Designing a minibinder for a cysteine peptidase inhibitor

How does a small protein grip a surface that mixes rings, exposed backbone and charges of both signs? That is the problem at this site on the inhibitor of cysteine peptidase from Methylopila. Nonpolar rings benefit from being covered, while polar groups need new partners when they give up their water.

The target sequence is: MRNAAVSGLLAVAMAVATTGGACATDRIGARAKGVALSEAEAGRTIRLPAGVTSTLRLKTNPSTGYGWEVAQARNLAVKRPFGTVRNSRTSPGLVGAPETALIAITPRVKGPASLRLVYKRPWEKTVDRTLDFAFVAE

The starting binder, 84 residues long, is: MSSRPPIKIAEVEINGKKYSVYVYFGEDGRAYALVLDENRKPILYLSLPAELVRKNRRRAIRRIRRFLRRKGLKPIKEVVEERV

This is the structural model for those sequences.
């Protein structure tokens, strides 16, 4: 039995130039503002305003077949599809460049909330990374 | 709701060997197609941008099939969509 072990995942991505969404968070004024989150907030309890959208930014590289998926969400509305931002103004020849996933979350009511995200290929059971976020909506 | 398991859409033959073609729709709104050999190893991967998938998953699958045919991966069998 001969298997040529071809690491033959050929990533053919139709490049669509996405203009990076600059989310300007204005913290002046009396109204509650969403919180900008990254993987650095995983494992800590983070306060979020209830009923207000906060944005989680995570590194991703979908040309490898990997993507972030919600494994569990409690007391959160998660907007789908996720947004994406490419790290540079893309040329058609820049295949495999990393991207940023923009995951908009909104606590439904005051109280505890949580989010578990897994980084995996959808056709494989193996999970590469798991991020657990704990929130208190207030 | 976009976190769905891959859907088998075709079987293709390349140099006498059979491969399975799966499509999944990512949480980023893209459609991804994967051609797997008999050991479930991917040999080809492609994606469609979210703008082409929006609201019409069947059309996205047709575009993927057409693209695979242009790549020489003609279906030997088109499969009713199956969940994996």
């Amino acid at each position: 039995m001969r298997n040529a072990a071809v690491s033959g995942l050929l990533a053919v991505a139709m490049a669509v130039a996405t203009t990076g969404g600059a989310c300007a968070t204005d913290r002046i004024g009396a109204r509650a503002k969403g919180v900008a989150l990254s993987e650095a907030e995983a494992g800590r309890t983070i306060r979020l305003p209830a009923g207000v959208t906060s944005t989680l930014r995570l590194k991703t590289n979908p040309s490898t077949g990997y993507g972030w998926e919600v494994a569990q969400a409690r007391n959160l509305a998660v907007k789908r599809p996720f947004g994406t931002v490419r790290n540079s103004r893309t040329s058609p020849g820049l295949v495999g460049a990393p991207e940023t996933a923009l995951i908009a979350i909104t606590p439904r009511v005051k109280g505890p909330a949580s989010l578990r995200l897994v980084y995996k290929r959808p056709w494989e059971k193996t999970v590469d990374r798991t991020l657990d976020f704990a929130f208190v909506a207030e | 709701m976009s976190s769905r398991p891959p859907i088998k859409i075709a079987e293709v033959e390349i140099n006498g060997k059979k491969y399975s073609v799966y499509v999944y729709f990512g949480e980023d709104g893209r459609a991804y197609a994967l051609v797997l050999d008999e050991n479930r190893k991917p040999i080809l991967y492609l994606s469609l941008p979210a703008e082409l998938v929006r609201k019409n998953r069947r059309r996205a699958i047709r575009r993927i099939r057409r693209f695979l045919r242009r790549k020489g991966l003609k279906p030997i069998k088109e499969v009713v969509e199956e969940r994996v």

At the outset, the binder's strands set Y24, Y32, L34 and Y45 against two stretches of the target, P62 to G65 and P122 to W123. Binder E27 and R30 form salt bridges with target R80 and E99, respectively. All structures and effects on binding here are a prediction model's presumably reasonable guesses, and none has been measured.

1. The binder changes are S to P at position 2, I to V at position 43 and Y to P at position 45. S2 grazes target R80, I43 has no lasting contact, and Y45, on the fourth strand, hydrogen-bonds to the backbone of target P62 and rests against S63 and G65. Do these changes leave binding intact? Yes, predicted binding is essentially untouched, and the starting design remains the running best. The binder shifts, and P45 only brushes target S63, which suggests that the tyrosine's contacts are dispensable at this stage.

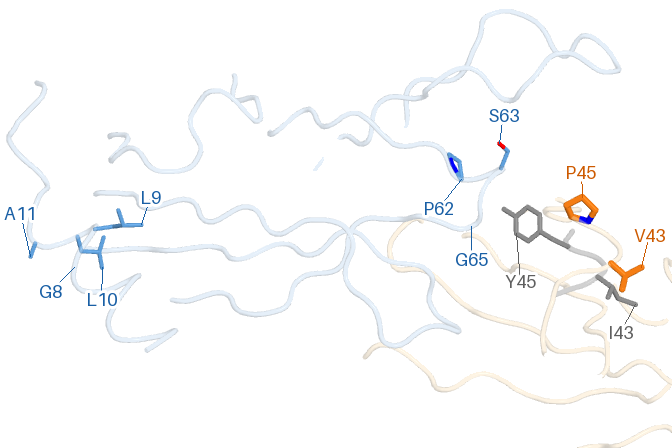
Y to P at position 45 and I to V at position 43, with old side chains gray, new ones orange, and target residues, including P62, S63 and G65, blue. Each close-up shows one of several predicted models, with close polar atoms joined by dashes; the description keeps to bonds found in a majority of the models.

2. Take G to E at position 29, N to Q at position 39 and P to V at position 42. G29, on the third strand, lightly touches target P81, while the two loop residues have no regular partner. How is binding affected? Negatively, in the prediction, so the changes are dropped. The variant cannot be placed reliably on the target, leaving no contacts to explain the loss.

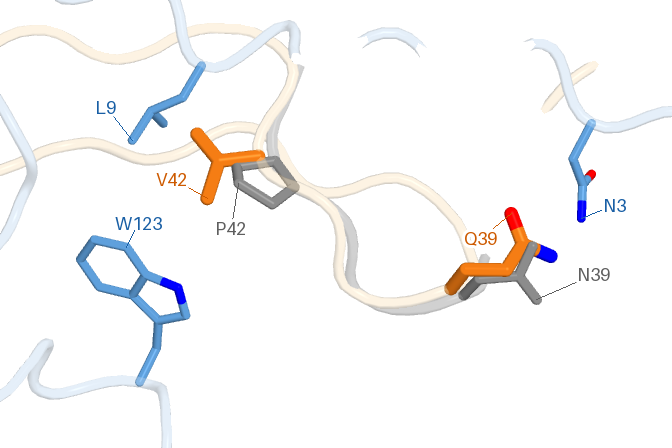
P to V at position 42 and N to Q at position 39, laid onto the earlier pose, with target N3, L9 and W123.

3. This step makes F to Y at position 25 and L to P at position 34. F25, on the second strand, has no lasting contact, and L34, on the third, lies against target W123. Is the variant a better binder than the running best? Yes, it is predicted to bind better, and both changes are kept. P34 still meets target W123, Y25 finds no partner, and the binder shifts so that its Y32 reaches target P122. Proline's compact ring may suit the flat tryptophan and allow this new seating, though the two changes are not tested separately.

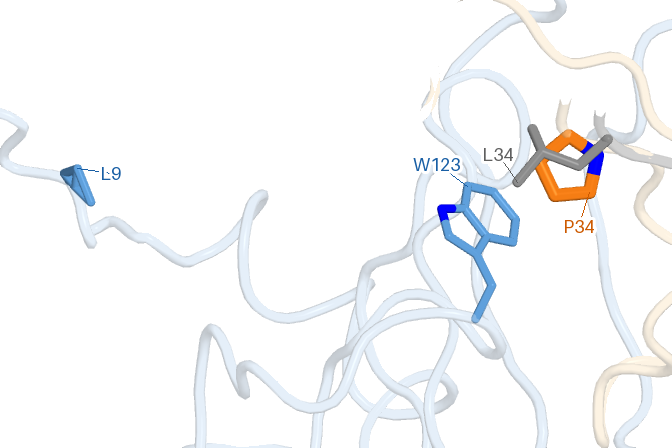
L to P at position 34, with target L9 and W123.

4. Next come Y to A at position 24 and Y to F at position 45. Y24, on the second strand, rests on target P122 and W123. Y45 now hydrogen-bonds to the backbone of target S63, T64 and G65 and also meets W123. Does binding survive the trimming of both tyrosines? Yes, and it is predicted to improve greatly, making this the running best. In a shifted pose, A24 keeps both partners, F45 covers target T64, G65 and W123 without the hydrogen bonds, and binder P6 also reaches W123. Less bulk may let the sheet settle around the target's rings, and the hydroxyl at 45 may not have repaid the cost of leaving water. Either change could account for the gain.

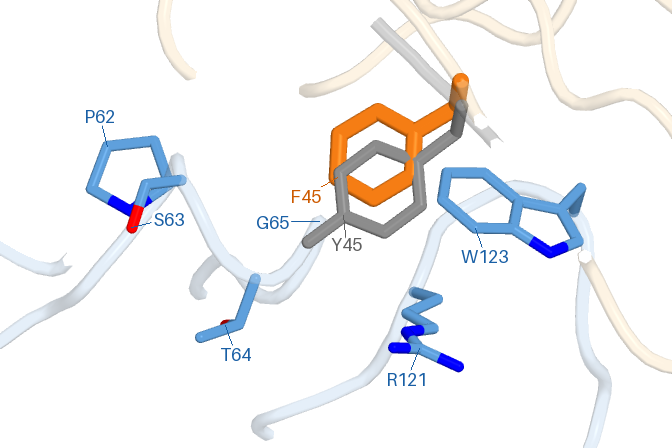
Y to F at position 45, with target P62 to G65, R121 and W123.

5. Consider R to D at position 4, in a loop, with I to F at position 7 and I to K at position 14, on the first strand. None of the old residues holds a target contact. What happens to binding? It is predicted to strengthen, and all three changes carry forward. The new residues hold no contacts either, binder P6 leaves target W123, and binder E27 comes close to the like charge of target E69. The contacts do not explain this gain.

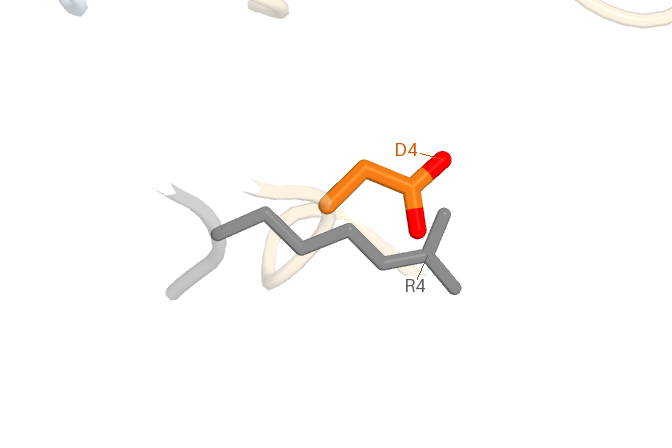
R to D at position 4, with no target residue near enough to be drawn.

6. The changes are G to V at position 26 and Y to F at position 32. G26, on the second strand, grazes target P122, and Y32, on the third, lies against target G65, P122 and W123. Would you agree that this variant beats the running best? Disagree; it is predicted to bind far worse and is set aside. V26 now presses on target P122, while F32 trades P122 for P62. The branched valine may crowd the ring out of place, or the missing hydroxyl may matter.

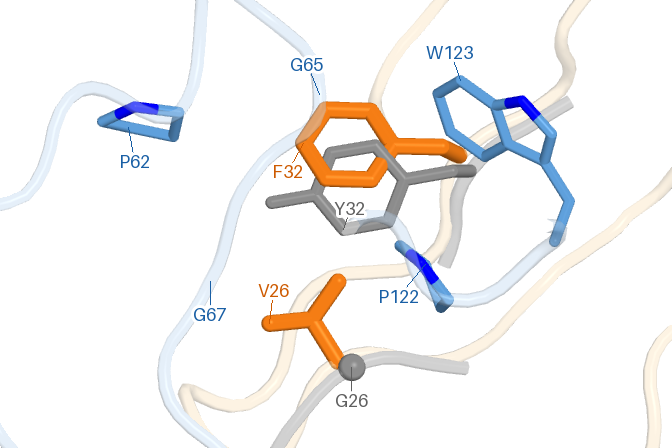
Y to F at position 32 and G to V at position 26, with target P62, G65, P122 and W123.

7. Now take P to L at position 34 and K to Y at position 77. P34 sits against target W123, and K77, on the fifth strand, has no regular partner. Is binding left intact? No, predicted binding is badly impaired, and the running best stands. No dependable pose emerges. Losing the proline is the likelier cause, since it lies at the interface and arrived with the gain in step 3.

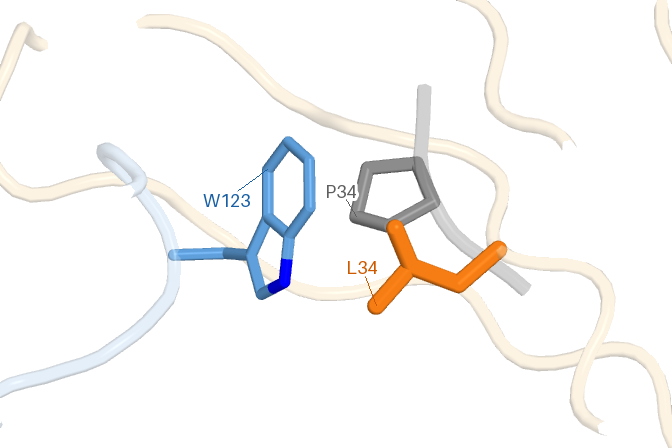
P to L at position 34, with target W123.

8. Three changes fall on the third strand: Y to T at position 32, P to M at position 34 and L to Y at position 36. All three old residues touch target W123, L36 only faintly, and Y32 also meets target G65 and P122. How does binding respond? Very negatively, by prediction, and nothing is kept. The binder has no trustworthy placement, perhaps because so much of the surface facing the tryptophan is reshaped at once.

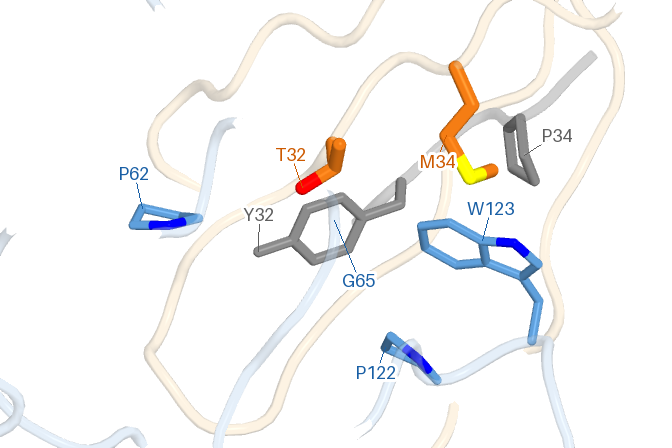
Y to T at position 32 and P to M at position 34, with target P62, G65, P122 and W123.

9. This step pairs G to Q at position 29 with R to I at position 30. G29 brushes target P81, while R30 leans on target P62 and forms the salt bridge with E99. Does a claim of better binding hold up? No, modelled binding is far worse, and the pair is discarded. Q29 settles against target P81 and I30 keeps P62, but isoleucine cannot pair with a carboxylate. The lost salt bridge is a plausible cause, although replacing G29 also accompanied a loss in step 2.

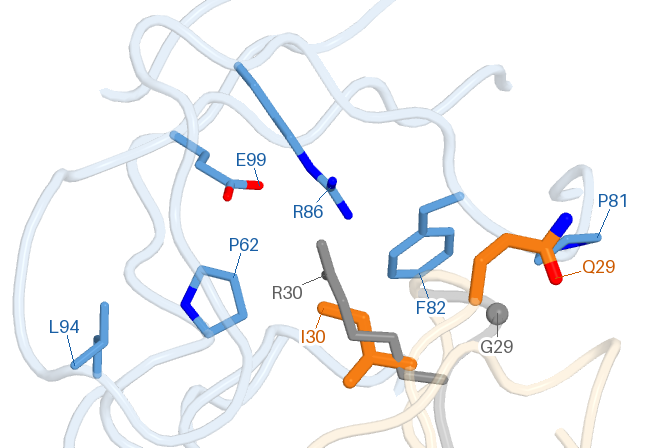
R to I at position 30 and G to Q at position 29, with target residues including P62, P81 and E99.

10. Try E to G at position 27 and R to K at position 30. From its loop, E27 lies against target E69, R80 and F82, pairs with the charge of R80 and hydrogen-bonds to the backbones of V70 and F82. R30 holds target P62 and E99. Does binding come through unharmed? No, it is predicted to weaken, so the running best stays. G27 retains only the bond between its backbone and that of target F82, and K30 has no lasting contact. Lysine keeps the charge but apparently lacks arginine's reach, and the losses at both positions may contribute.

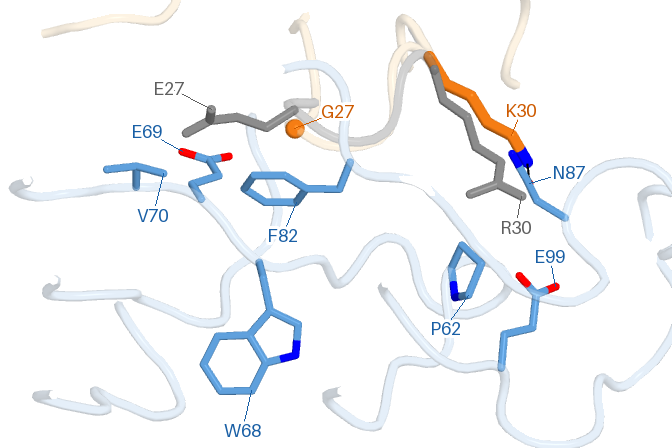
E to G at position 27 and R to K at position 30, with target residues including P62, E69, V70, F82 and E99.

11. Here Y to L at position 32 joins P to M at position 34. Both old residues rest on target W123, and Y32 also covers target G65 and P122. What is the effect on binding? The computed effect is strongly negative, and neither change is retained. Without a reliable pose the cause is uncertain, but two flexible chains may offer the tryptophan a less defined surface than two rings do.

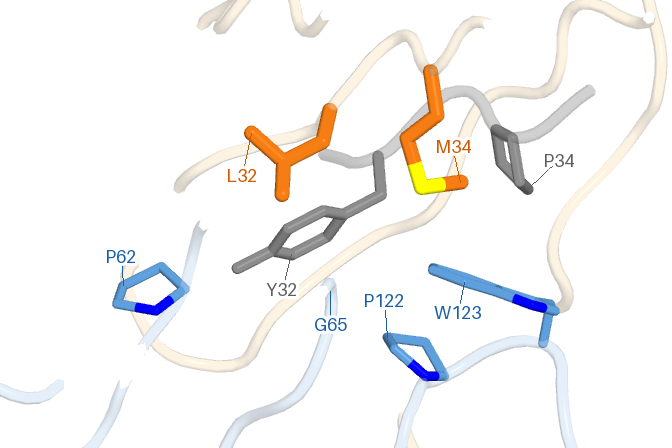
Y to L at position 32 and P to M at position 34, with target P62, G65, P122 and W123.

12. The changes are A to S at position 24, D to Y at position 28 and Y to L at position 32. A24 and Y32 share target P122 and W123, Y32 also meets G65, and loop residue D28 skims target P62, P81 and F82. Would you agree that this is a better binder? Disagree; it is predicted to be about equal, and the running best is unchanged. S24 and L32 keep their predecessors' partners. Y28 lies against target G67, F82, T84 and A101 and hydrogen-bonds to the W68 backbone, while binder R30 loses target P62 and E99, so gains and losses may cancel. Leucine is tolerated at 32 here, which casts suspicion on M34 in step 11.

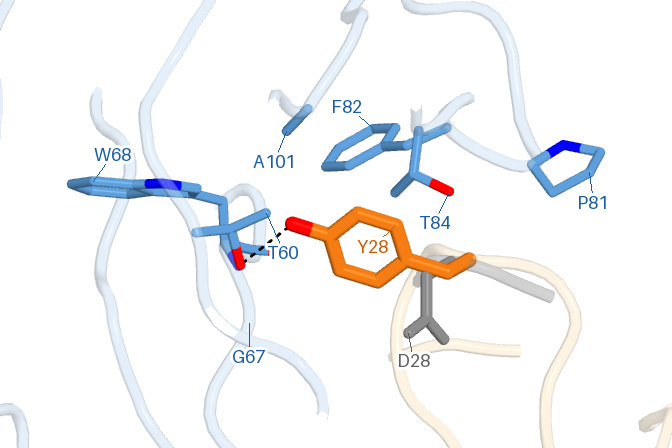
D to Y at position 28, with the old binder laid onto the new pose, and target residues including G67, W68, F82, T84 and A101.

13. Take Y to F at position 25, P to L at position 34 and F to Y at position 45. Y25 grazes target P122, P34 meets target W123, and F45 spans target S63 to G65 and W123. Does restoring these starting residues preserve binding? No, it is expected to impair binding severely, and the variant is dropped. No pose is dependable enough to inspect. The loss fits steps 3 and 4, whose changes are largely undone, but singles out no one position.

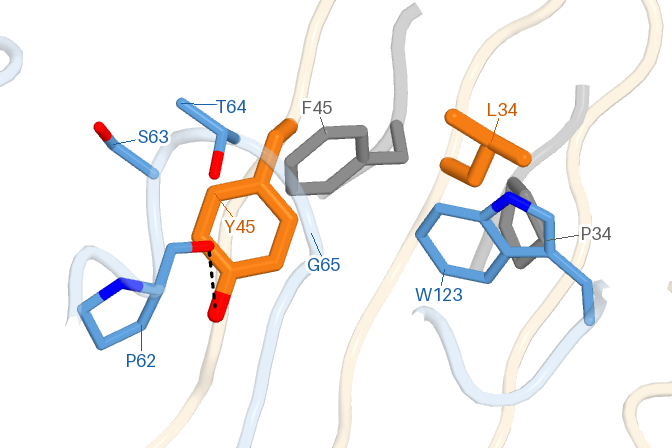
F to Y at position 45 and P to L at position 34, with target P62 to G65 and W123.

14. Next are Y to L at position 25 and D to I at position 28. Both old residues make only glancing contact, Y25 with target P122 and D28 with target P62, P81 and F82. How is binding affected? Very negatively in the model, so the running best stands. L25 still grazes target P122, and I28 rests on target P62, F82 and T84, so the contacts offer little explanation. Isoleucine may suit the binder's turn poorly, or the ring at 25 may support its fold.

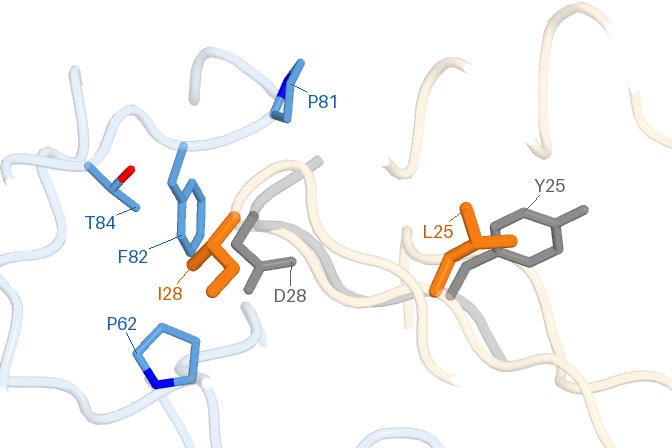
D to I at position 28 and Y to L at position 25, with target P62, P81, F82 and T84.

15. Consider G to S at position 26 and P to W at position 42. G26 brushes target P122, and P42, in a loop, just reaches target R121, W123 and E124. Would you agree that the variant outdoes the running best? Agree; it is predicted to bind better, and both changes are kept. W42 lies against target R121 and W123, S26 still only brushes P122, and binder Y32 gains a hydrogen bond to the backbone of target P62. A broad indole suits both arginine and another aromatic ring, offering surface that valine in step 2 could not, though the serine may share the credit.

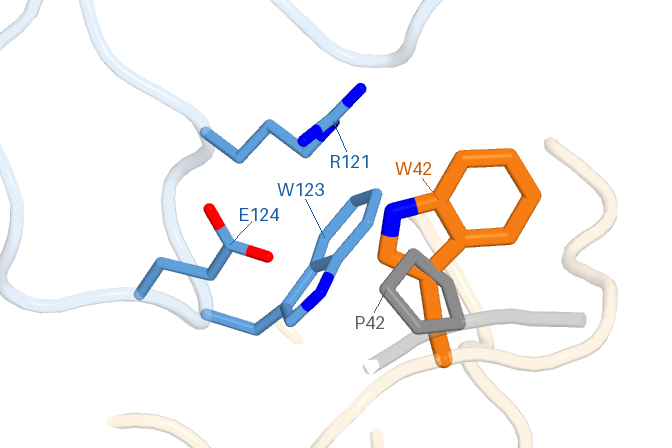
P to W at position 42, with target R121, W123 and E124.

16. This step makes Y to P at position 32 and P to F at position 34. Y32 bonds to the backbone of target P62 and covers G65, P122 and W123, while P34 adjoins that same tryptophan. Do the changes leave binding intact? No, predicted binding falls sharply, and they are discarded. Both new residues touch target W123, but position 32 loses its other partners, and binder A24 loses W123. Proline probably cannot fill the tyrosine's space, and phenylalanine may push the tryptophan away from A24.

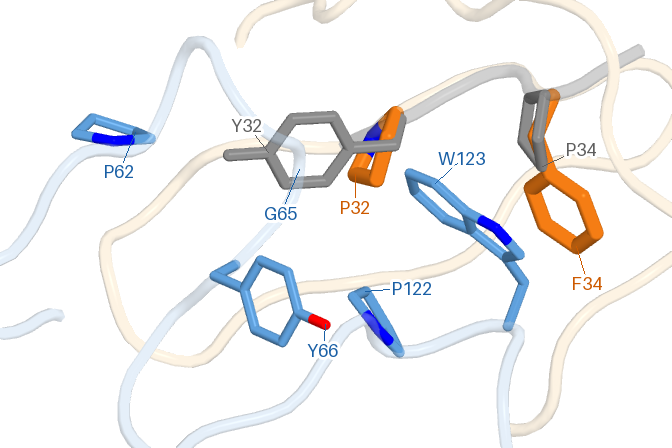
Y to P at position 32 and P to F at position 34, with target P62, G65, Y66, P122 and W123.

17. Now take Y to W at position 32 and P to L at position 34. Again, both old residues rest on target W123, with Y32 also engaging target P62, G65 and P122. How does binding fare? Much worse, according to the prediction, and the running best stays. W32 touches target P62, G65 and W123 but loses P122 and the hydrogen bond, while L34 keeps W123. The larger ring may fit poorly, yet every variant that gives up P34 suffers a large predicted loss, so W32 cannot take the blame alone.

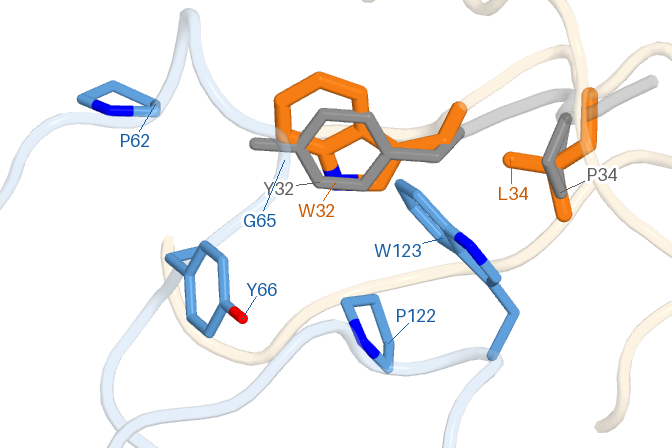
Y to W at position 32 and P to L at position 34, with target P62, G65, Y66, P122 and W123.

The best design overall comes from step 15 and also carries the changes of steps 3, 4 and 5. Its interface is modelled with confidence, and it is predicted to bind far better than the start.

Its sequence is: MSSDPPFKIAEVEKNGKKYSVYVAYSEDGRAYAPVLDENRKWILFLSLPAELVRKNRRRAIRRIRRFLRRKGLKPIKEVVEERV

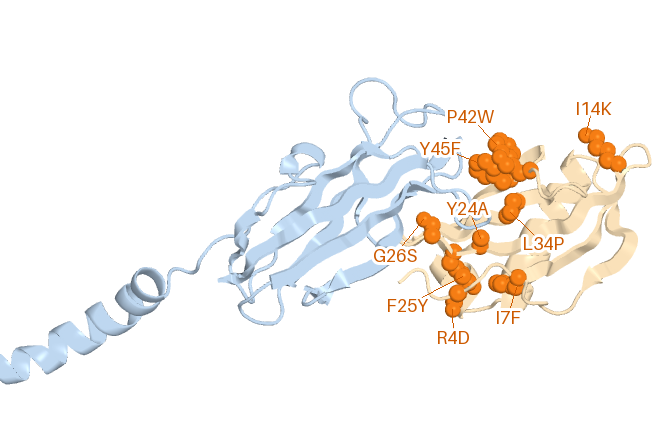
The whole final complex, with the target pale blue, the binder pale orange and side chains that differ from the start as orange spheres.

What does this target want from a binder? The predictions favor surrounding target W123 with compact side chains at binder positions 24 and 34 and aromatic rings at 32, 42 and 45. Proline at 34 has the most consistent support. Tyrosine at 32 adds a bond to the target backbone, tryptophan at 42 also covers target R121, and phenylalanine at 45 lies over target T64 and G65. Beside this cluster, the predictions favor binder E27 and R30, long charged side chains that reach target R80 and E99.

The predictions argue against replacing P34 with leucine, methionine or phenylalanine, and against giving up a salt bridge without compensating contacts. More tentatively, they favor tyrosine at 25, glycine or serine over valine at 26, avoiding isoleucine at 28, and glycine at 29. Because every step combines changes, each preference is an inference, and added contact alone is no guarantee of better predicted binding.